# Shaping a minibinder against tagatose-bisphosphate aldolase

A tryptophan on a helix, followed closely by a lysine and an arginine, marks the site studied here on tagatose-bisphosphate aldolase from an Erysipelotrichaceae bacterium. The binder is a helical miniprotein of 91 residues. Every structure and binding effect below is computed, not measured.

Target sequence: MRFPWQNENRISGDTVDLKEERTSRPSAFNDNVRTVYFGIYEHGRNEKIGECDLRVGMNDELYYAGNIGYRIYERYRGHSYAYEACRLLLPLAYHDYHMPEVIITCSPDNTPSRRTLEKLGGELISEEEVPVWHWLYKRGEKVKRIYKFVEGLHVV

Starting binder: MSYRRLSPEEVEALIEELVARGYPPAEFRLVLRLVIKAEARYGVEISFREAVRLYIEVMRELEESGEDPEDEEAFRRAFRRVIERYVRRRR

This is the structural model for those sequences.
């Protein structure tokens, strides 16, 4: 059964739905990779609670920024919505966008994101300084924990 | 002059200001890269808060000139004008 407000292009999860909003071609505006942008909604409601995106490719910028970005709006934090959003995005990346490996990163002091990425079964491959040429550095993100995700890993 | 390091919450508030104006925060990455280059070229330090203001100025100039903000060359030209004014004001 679908709710009256539910869009046909939604990806439904247990606690969130993702709605694709737009796709951007590779350009200087998006680290030169195709990027797909989604709204994050509470499941079965027309309540937007955050946003996420999938960056299709890899380069020196994305190693630090990651293939997936997400943001849960402050009032909706603490409900594992970021975890569920990533749980929906990872299969999409593997299957629909043919990405055998996905990088997701977080700042070391971002405990909720660290917990999310580890619960998703990410392999921590590095914790390293962000280069001074990177836009993340100017934003104040000086160190990143870099997690790798591959299809077929069992998460216990 | 000494710039205080912004907390993650302060960075988020500034990004939300961009969103409230209808300015996409993802495209702000180009402005940040251009700011890093400008710091090297002009020997100035530009804080994250100032970079947000520069982005707002670039978007306003593009709107006033009727140029497409998704046109990279137009964006870079607008940034050049904005940054040159900013540097002059600092002197």

Each round makes a few swaps in the template, meaning the best binder so far, and compares the variant with it. The starting binder is the first template.

## Round 1

Are E27->D and I46->Q predicted to impair binding?

Result: Yes, predicted binding is severely impaired. Binder E27, in helix 2, lies against target F29, while the backbone of binder loop residue I46 hydrogen-bonds to target K138. The variant cannot be placed reliably on the target, so neither the shorter acid nor the polar glutamine can be singled out.

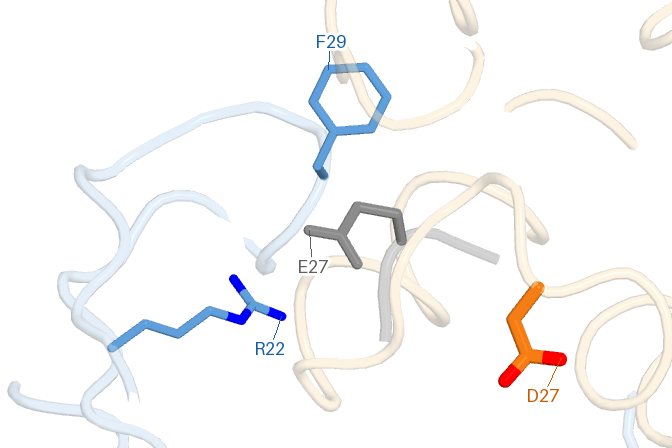
E27->D overlaid on the template's pose, with the old side chain in gray, the new one in orange, and target R22 and F29 in blue. Here and below, any dashes link polar atoms that lie close in one sampled model; some don't hold up in repeat predictions, and the text doesn't count them.

## Round 2

Statement: V11->W with L30->V would impair modelled recognition of the target. True?

Result: True, modelled recognition is impaired. In helix 1, tryptophan rests on target R139, which V11 only grazes. In helix 2, valine keeps leucine's contact with target F29 but trades target A28 for N30. A smaller side chain may cover this nonpolar patch less well, although the tryptophan could also be responsible.

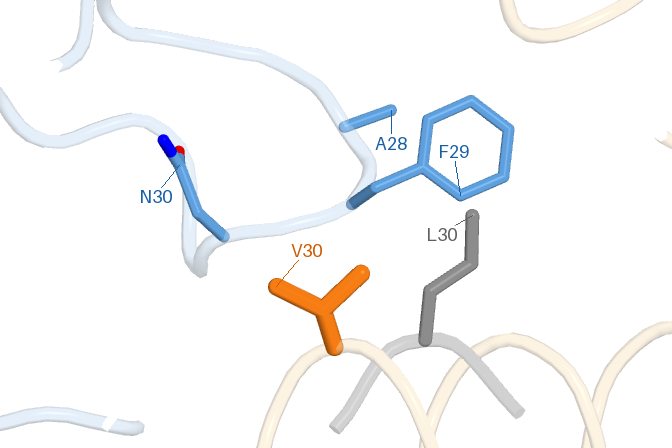
L30->V beside target A28, F29 and N30.

## Round 3

If the template acquires E16->D, R33->K and E70->D, which way does predicted binding move?

Result: Upward, most likely, and this variant becomes the template. In helix 2, K33 retains arginine's salt bridges to target D31 and E61 and its hydrogen bond to the target A28 backbone, and adds contact with target W135. In helix 1, binder positions 12 and 16 give up their bridges to target R71, while binder E17 gains one. Binder loop position 70 skims target F29 as before.

Lysine may suit its spot because its hydrocarbon stem can lie on the indole ring while its tip reaches the acids, but the gain belongs to the swaps as a group.

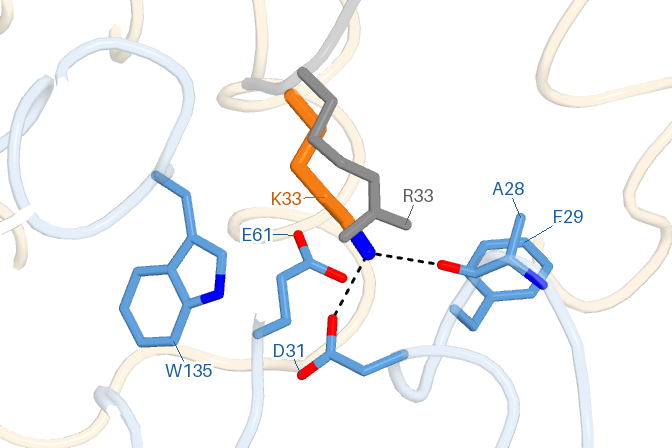
R33->K among target A28, F29, D31, E61 and W135.

## Round 4

Would one expect the variant with P24->D and L32->I to bind less well than the template?

Result: Yes, much weaker binding is expected. Binder loop residue P24 sits against target W135, whereas aspartate pairs with target R22. In helix 2, isoleucine extends position 32's contact from target W135 to K138 and R139. The binder shifts, and its E17 and R21 leave target R71. Losing proline's rigidity or putting a beta-branched residue in a helix could each outweigh the new contacts.

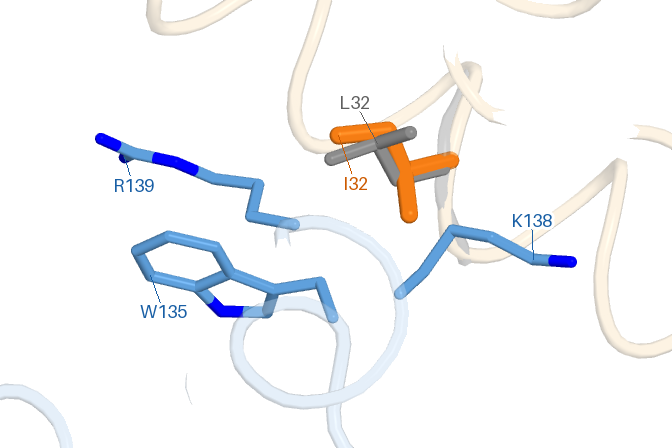
L32->I beside target W135, K138 and R139.

## Round 5

Suppose E12->D, I46->V and R76->L are introduced. What happens to predicted binding?

Result: Predicted binding falls sharply, and no dependable complex emerges. In the template, E12 has no lasting partner, R76 in helix 4 only brushes target A28, and the I46 backbone bonds to target K138. Both variants that replace I46 fare badly, hinting that its side chain helps position the loop, though it never changes alone.

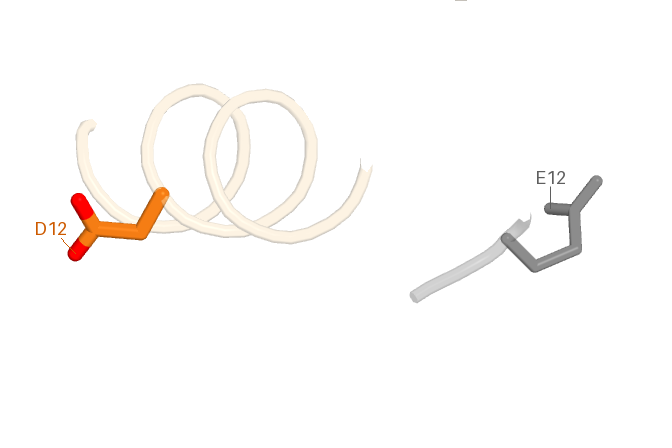
E12->D overlaid on the template's pose, with no target residue near enough to draw.

## Round 6

Is computed binding preserved with L18->K and L32->F?

Result: No, computed binding is greatly reduced. In helix 1, lysine loses L18's faint contact with target R139. F32 reaches target K138 and R139 as well as W135, but links from binder E17, R21 and Y23 to target R71, R139 and D53, respectively, disappear. The ring may fit less well than leucine, or the new charge may unsettle helix 1.

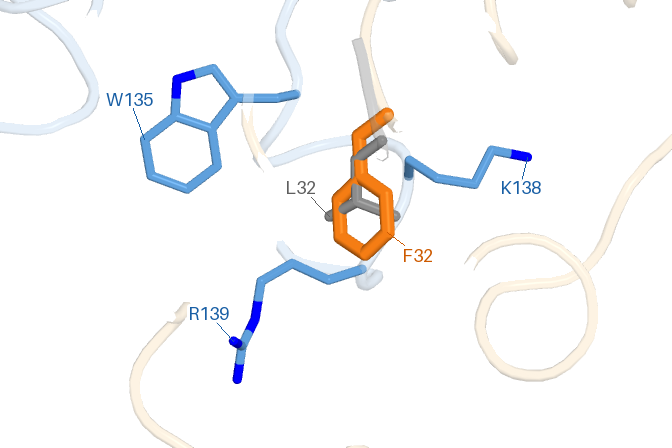
L32->F beside target W135, K138 and R139.

## Round 7

Do R29->Q, F48->E and E72->W impair predicted binding?

Result: Yes, predicted binding is badly impaired. In the template, R29 in helix 2 leans on target W135, F48 in helix 3 on target R139, and E72 in helix 4 on target A28. Each swap alters charge and shape at the interface, but with the variant's placement uncertain, the contacts cannot say which matters.

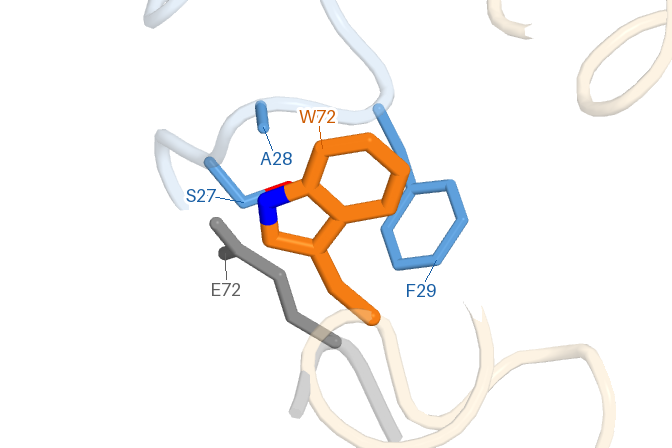
E72->W overlaid on the template's pose near target S27, A28 and F29.

## Round 8

Statement: L18->F with A26->K would impair modelled recognition. True?

Result: True, modelled recognition declines. Binder A26, in helix 2, nestles against target F29, while lysine only grazes target R22, F29 and Y37. Binder F18 finds no steady partner, and binder E17 and R21 lose contacts with target R71. Both L18 variants lose the E17 bridge and R21's backbone bond to target R139, so the leucine may support helix 1 indirectly.

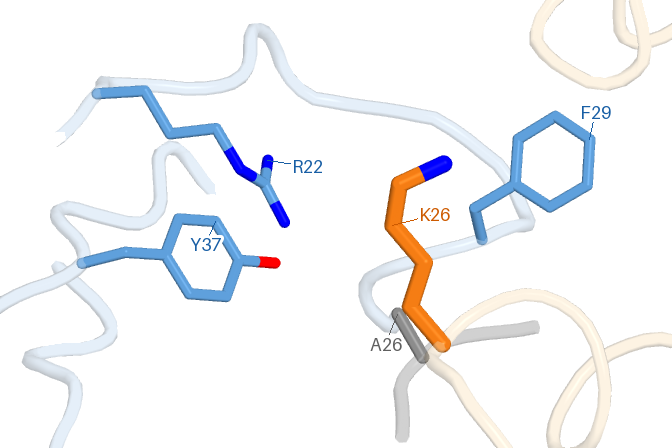
A26->K near target R22, F29 and Y37.

## Round 9

If the template takes on R21->M and F48->S, where does predicted binding go?

Result: Probably nowhere; the prediction stays flat and the template is kept. Methionine gives up R21's salt bridge to target E51 and backbone bond to target R139, but also ends a close approach to the like-charged target R71. Serine exchanges F48's contact with target R139 for a hydrogen bond to the target K138 backbone. Gains and losses may roughly cancel.

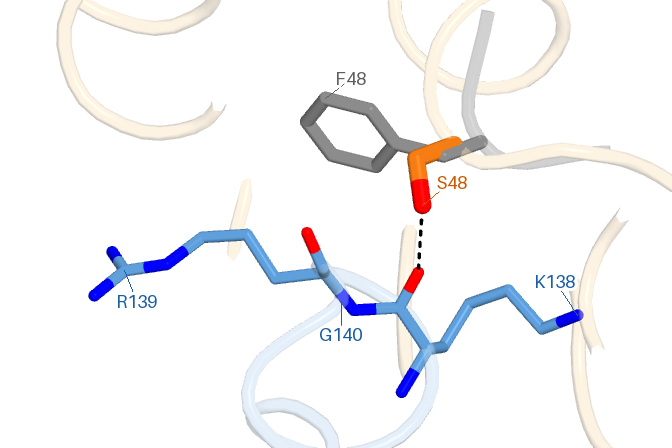
F48->S beside target K138, R139 and G140.

## Round 10

Would one anticipate weaker binding with K33->H, E39->Y and E72->Y?

Result: Yes, far weaker binding is predicted, with no trustworthy bound arrangement. Histidine is shorter than lysine and mostly neutral, so it probably cannot sustain K33's bridges to target D31 and E61. Tyrosine likewise lacks the charge that pairs E39, in helix 2, with target K138, and adds bulk where binder E72 meets target A28. Any of these could contribute.

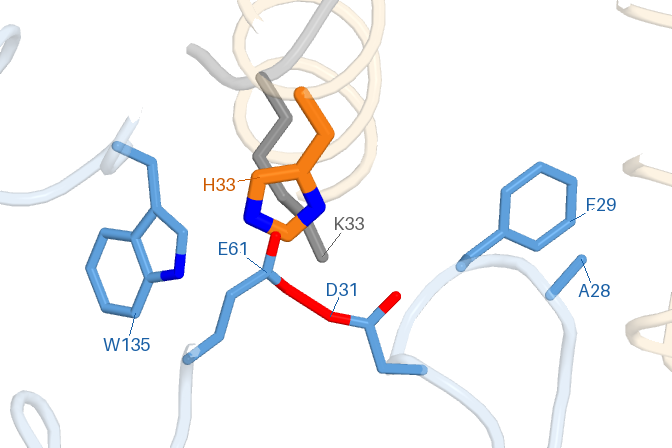
K33->H among target A28, F29, D31, E61 and W135.

## Round 11

Suppose P24->L, R29->A and L30->P go in. What happens to computed binding?

Result: Computed binding drops steeply, and the variant has no reliable placement. Binder P24 and R29 both touch target W135 in the template, while L30 covers target A28 and F29. Alanine offers little surface to the indole, and proline, which lacks a backbone NH, may distort helix 2.

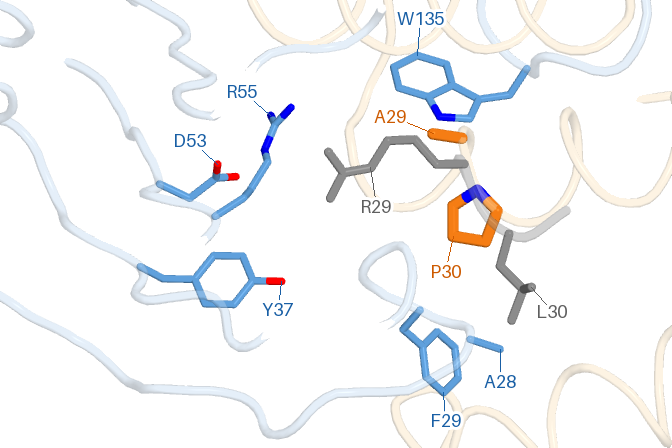
R29->A and L30->P overlaid on the template's pose near target A28, F29, Y37, D53, R55 and W135.

## Round 12

Is predicted binding preserved with P25->L and L30->F?

Result: Predicted binding is preserved and improved, and this variant becomes the template. F30 covers target A28 and F29 as leucine does, perhaps more favorably because it can meet ring to ring. L25, also in helix 2, lightly touches target E51 and R71, where proline has no steady contact. The binder repositions: its E17 and R21 leave target R71, and its E12 bridges target R71 and R139. Neither swap can claim the gain alone.

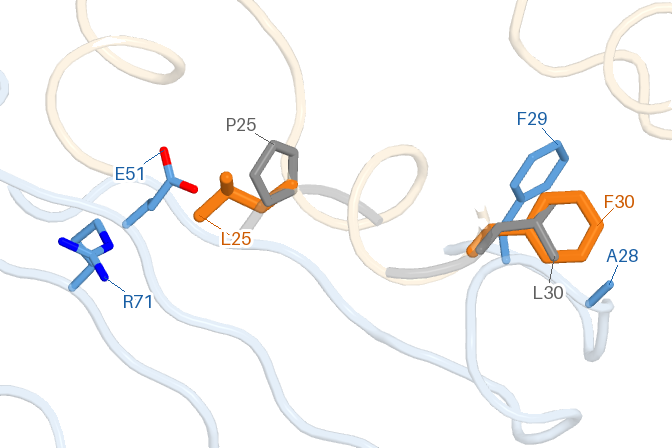
L30->F and P25->L with target A28, F29, E51 and R71.

## Round 13

Are E12->D, V19->A and R60->E expected to impair binding?

Result: Yes, binding is predicted to weaken. Binder D12 loses the bridges to target R71 and R139, and A19 loses valine's contact with target Y73. Binder D16 also parts from target R77, while position 60 in helix 3 has no steady partner either way. Trimming valine may loosen helix 1, but the swaps are not separated.

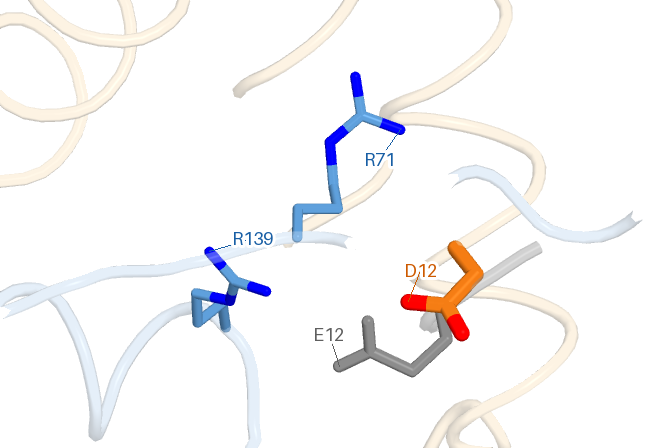
E12->D near target R71 and R139.

## Round 14

Statement: E12->D, A20->R and E27->Q together would impair modelled recognition. True?

Result: Not true; modelled recognition holds steady, and the template stays. Binder D12 bridges target R71, though not R139, and binder R20 makes no lasting contact. Q27 lies against target F29 just as glutamate does, suggesting that this contact needs no charge.

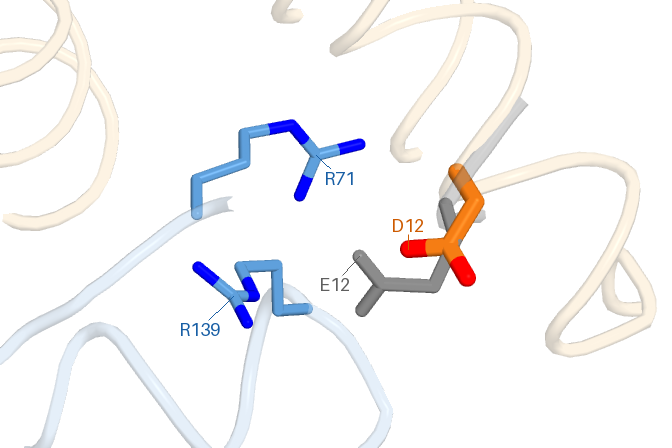
E12->D with target R71 and R139.

## Round 15

If the template acquires R5->M, E39->R and E72->L, which way does predicted binding move?

Result: Far downward, most likely, with no credible complex modelled. Methionine removes a positive loop charge near target K142, and leucine replaces the glutamate against target A28 and F29. Arginine puts a positive charge where E39 pairs with target K138, making repulsion a plausible but unisolated cause.

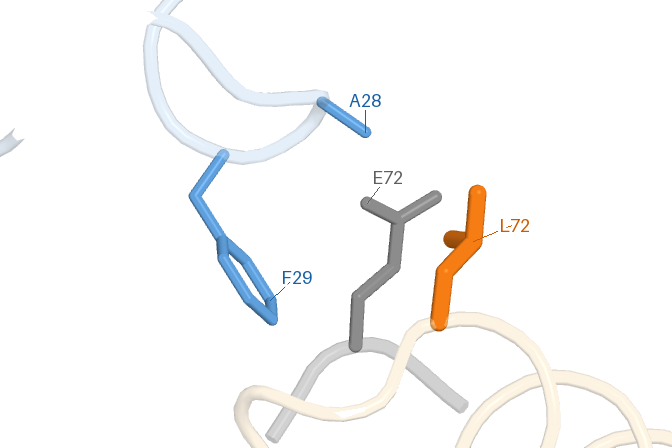
E72->L overlaid on the template's pose beside target A28 and F29.

## Round 16

Would one expect E12->D with E61->A to bind less well than the template?

Result: No, comparable binding is expected, and the template is unchanged. Binder D12 loses target R139 but holds target R71 through a salt bridge and a backbone hydrogen bond. Binder position 61, in helix 3, has no steady contact before or after. Aspartate is tolerated again, so the loss in round 13 probably involves V19->A or R60->E.

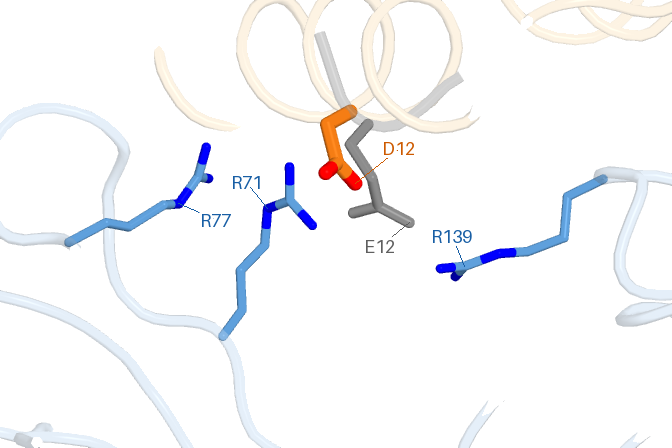
E12->D near target R71, R77 and R139.

## Round 17

Suppose L25->P and R76->G are introduced. What happens to predicted binding?

Result: Predicted binding decreases. Proline sits more closely against target E51 and R71 than leucine does, but the binder shifts: its E12 loses target R139, and its I15 and D16 lose target R71. Glycine drops R76's slight contact with target A28 and may destabilize helix 4. This fits a useful role for L25 without proving one.

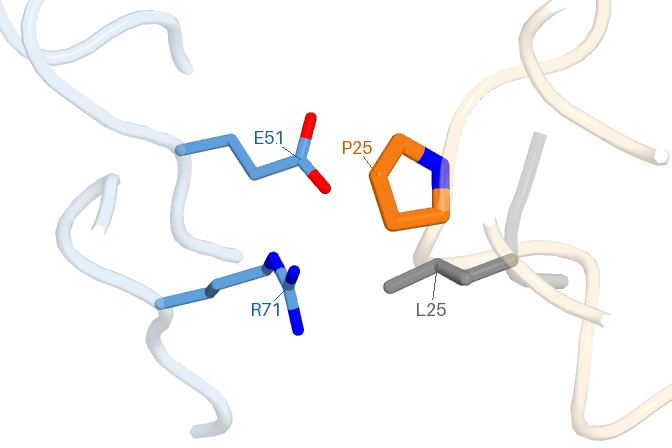
L25->P beside target E51 and R71.

## What this target wants

The best design comes from round 12 and is predicted to bind far better than the start. It carries E16->D, P25->L, L30->F, R33->K and E70->D.

Final binder: MSYRRLSPEEVEALIDELVARGYPLAEFRFVLKLVIKAEARYGVEISFREAVRLYIEVMRELEESGEDPDDEEAFRRAFRRVIERYVRRRR

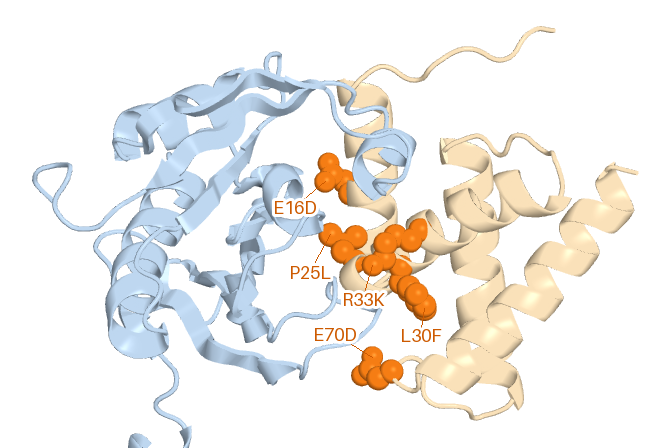
The final complex, with the target in pale blue, the binder in pale orange and side chains that differ from the start as orange spheres.

The predictions favor an interface centered on binder helix 2. A long, positive side chain at 33 pairs with target D31 and E61, and an acid at 39 pairs with target K138. Binder R29, L32, V35 and I36 supply packing surface for the target's W133, W135, K138 and R139. Binder F30 covers target A28 and F29, with binder E27, E72 and F75 also gathered around the target ring.

On helix 1, the predictions favor acids at 12 and 16 facing the target's arginines, with nonpolar I15 against target R71 and R139 and V19 against target Y73. They tolerate binder D12 and Q27 and, in an earlier template, M21 together with S48.

They disfavor variants that remove the charge at binder 33, remove or reverse it at 39, put valine or proline at 30, or replace L18, P24, R29, L32, I46 or E72. All of these changes come with other swaps, so each is a caution rather than a proven rule.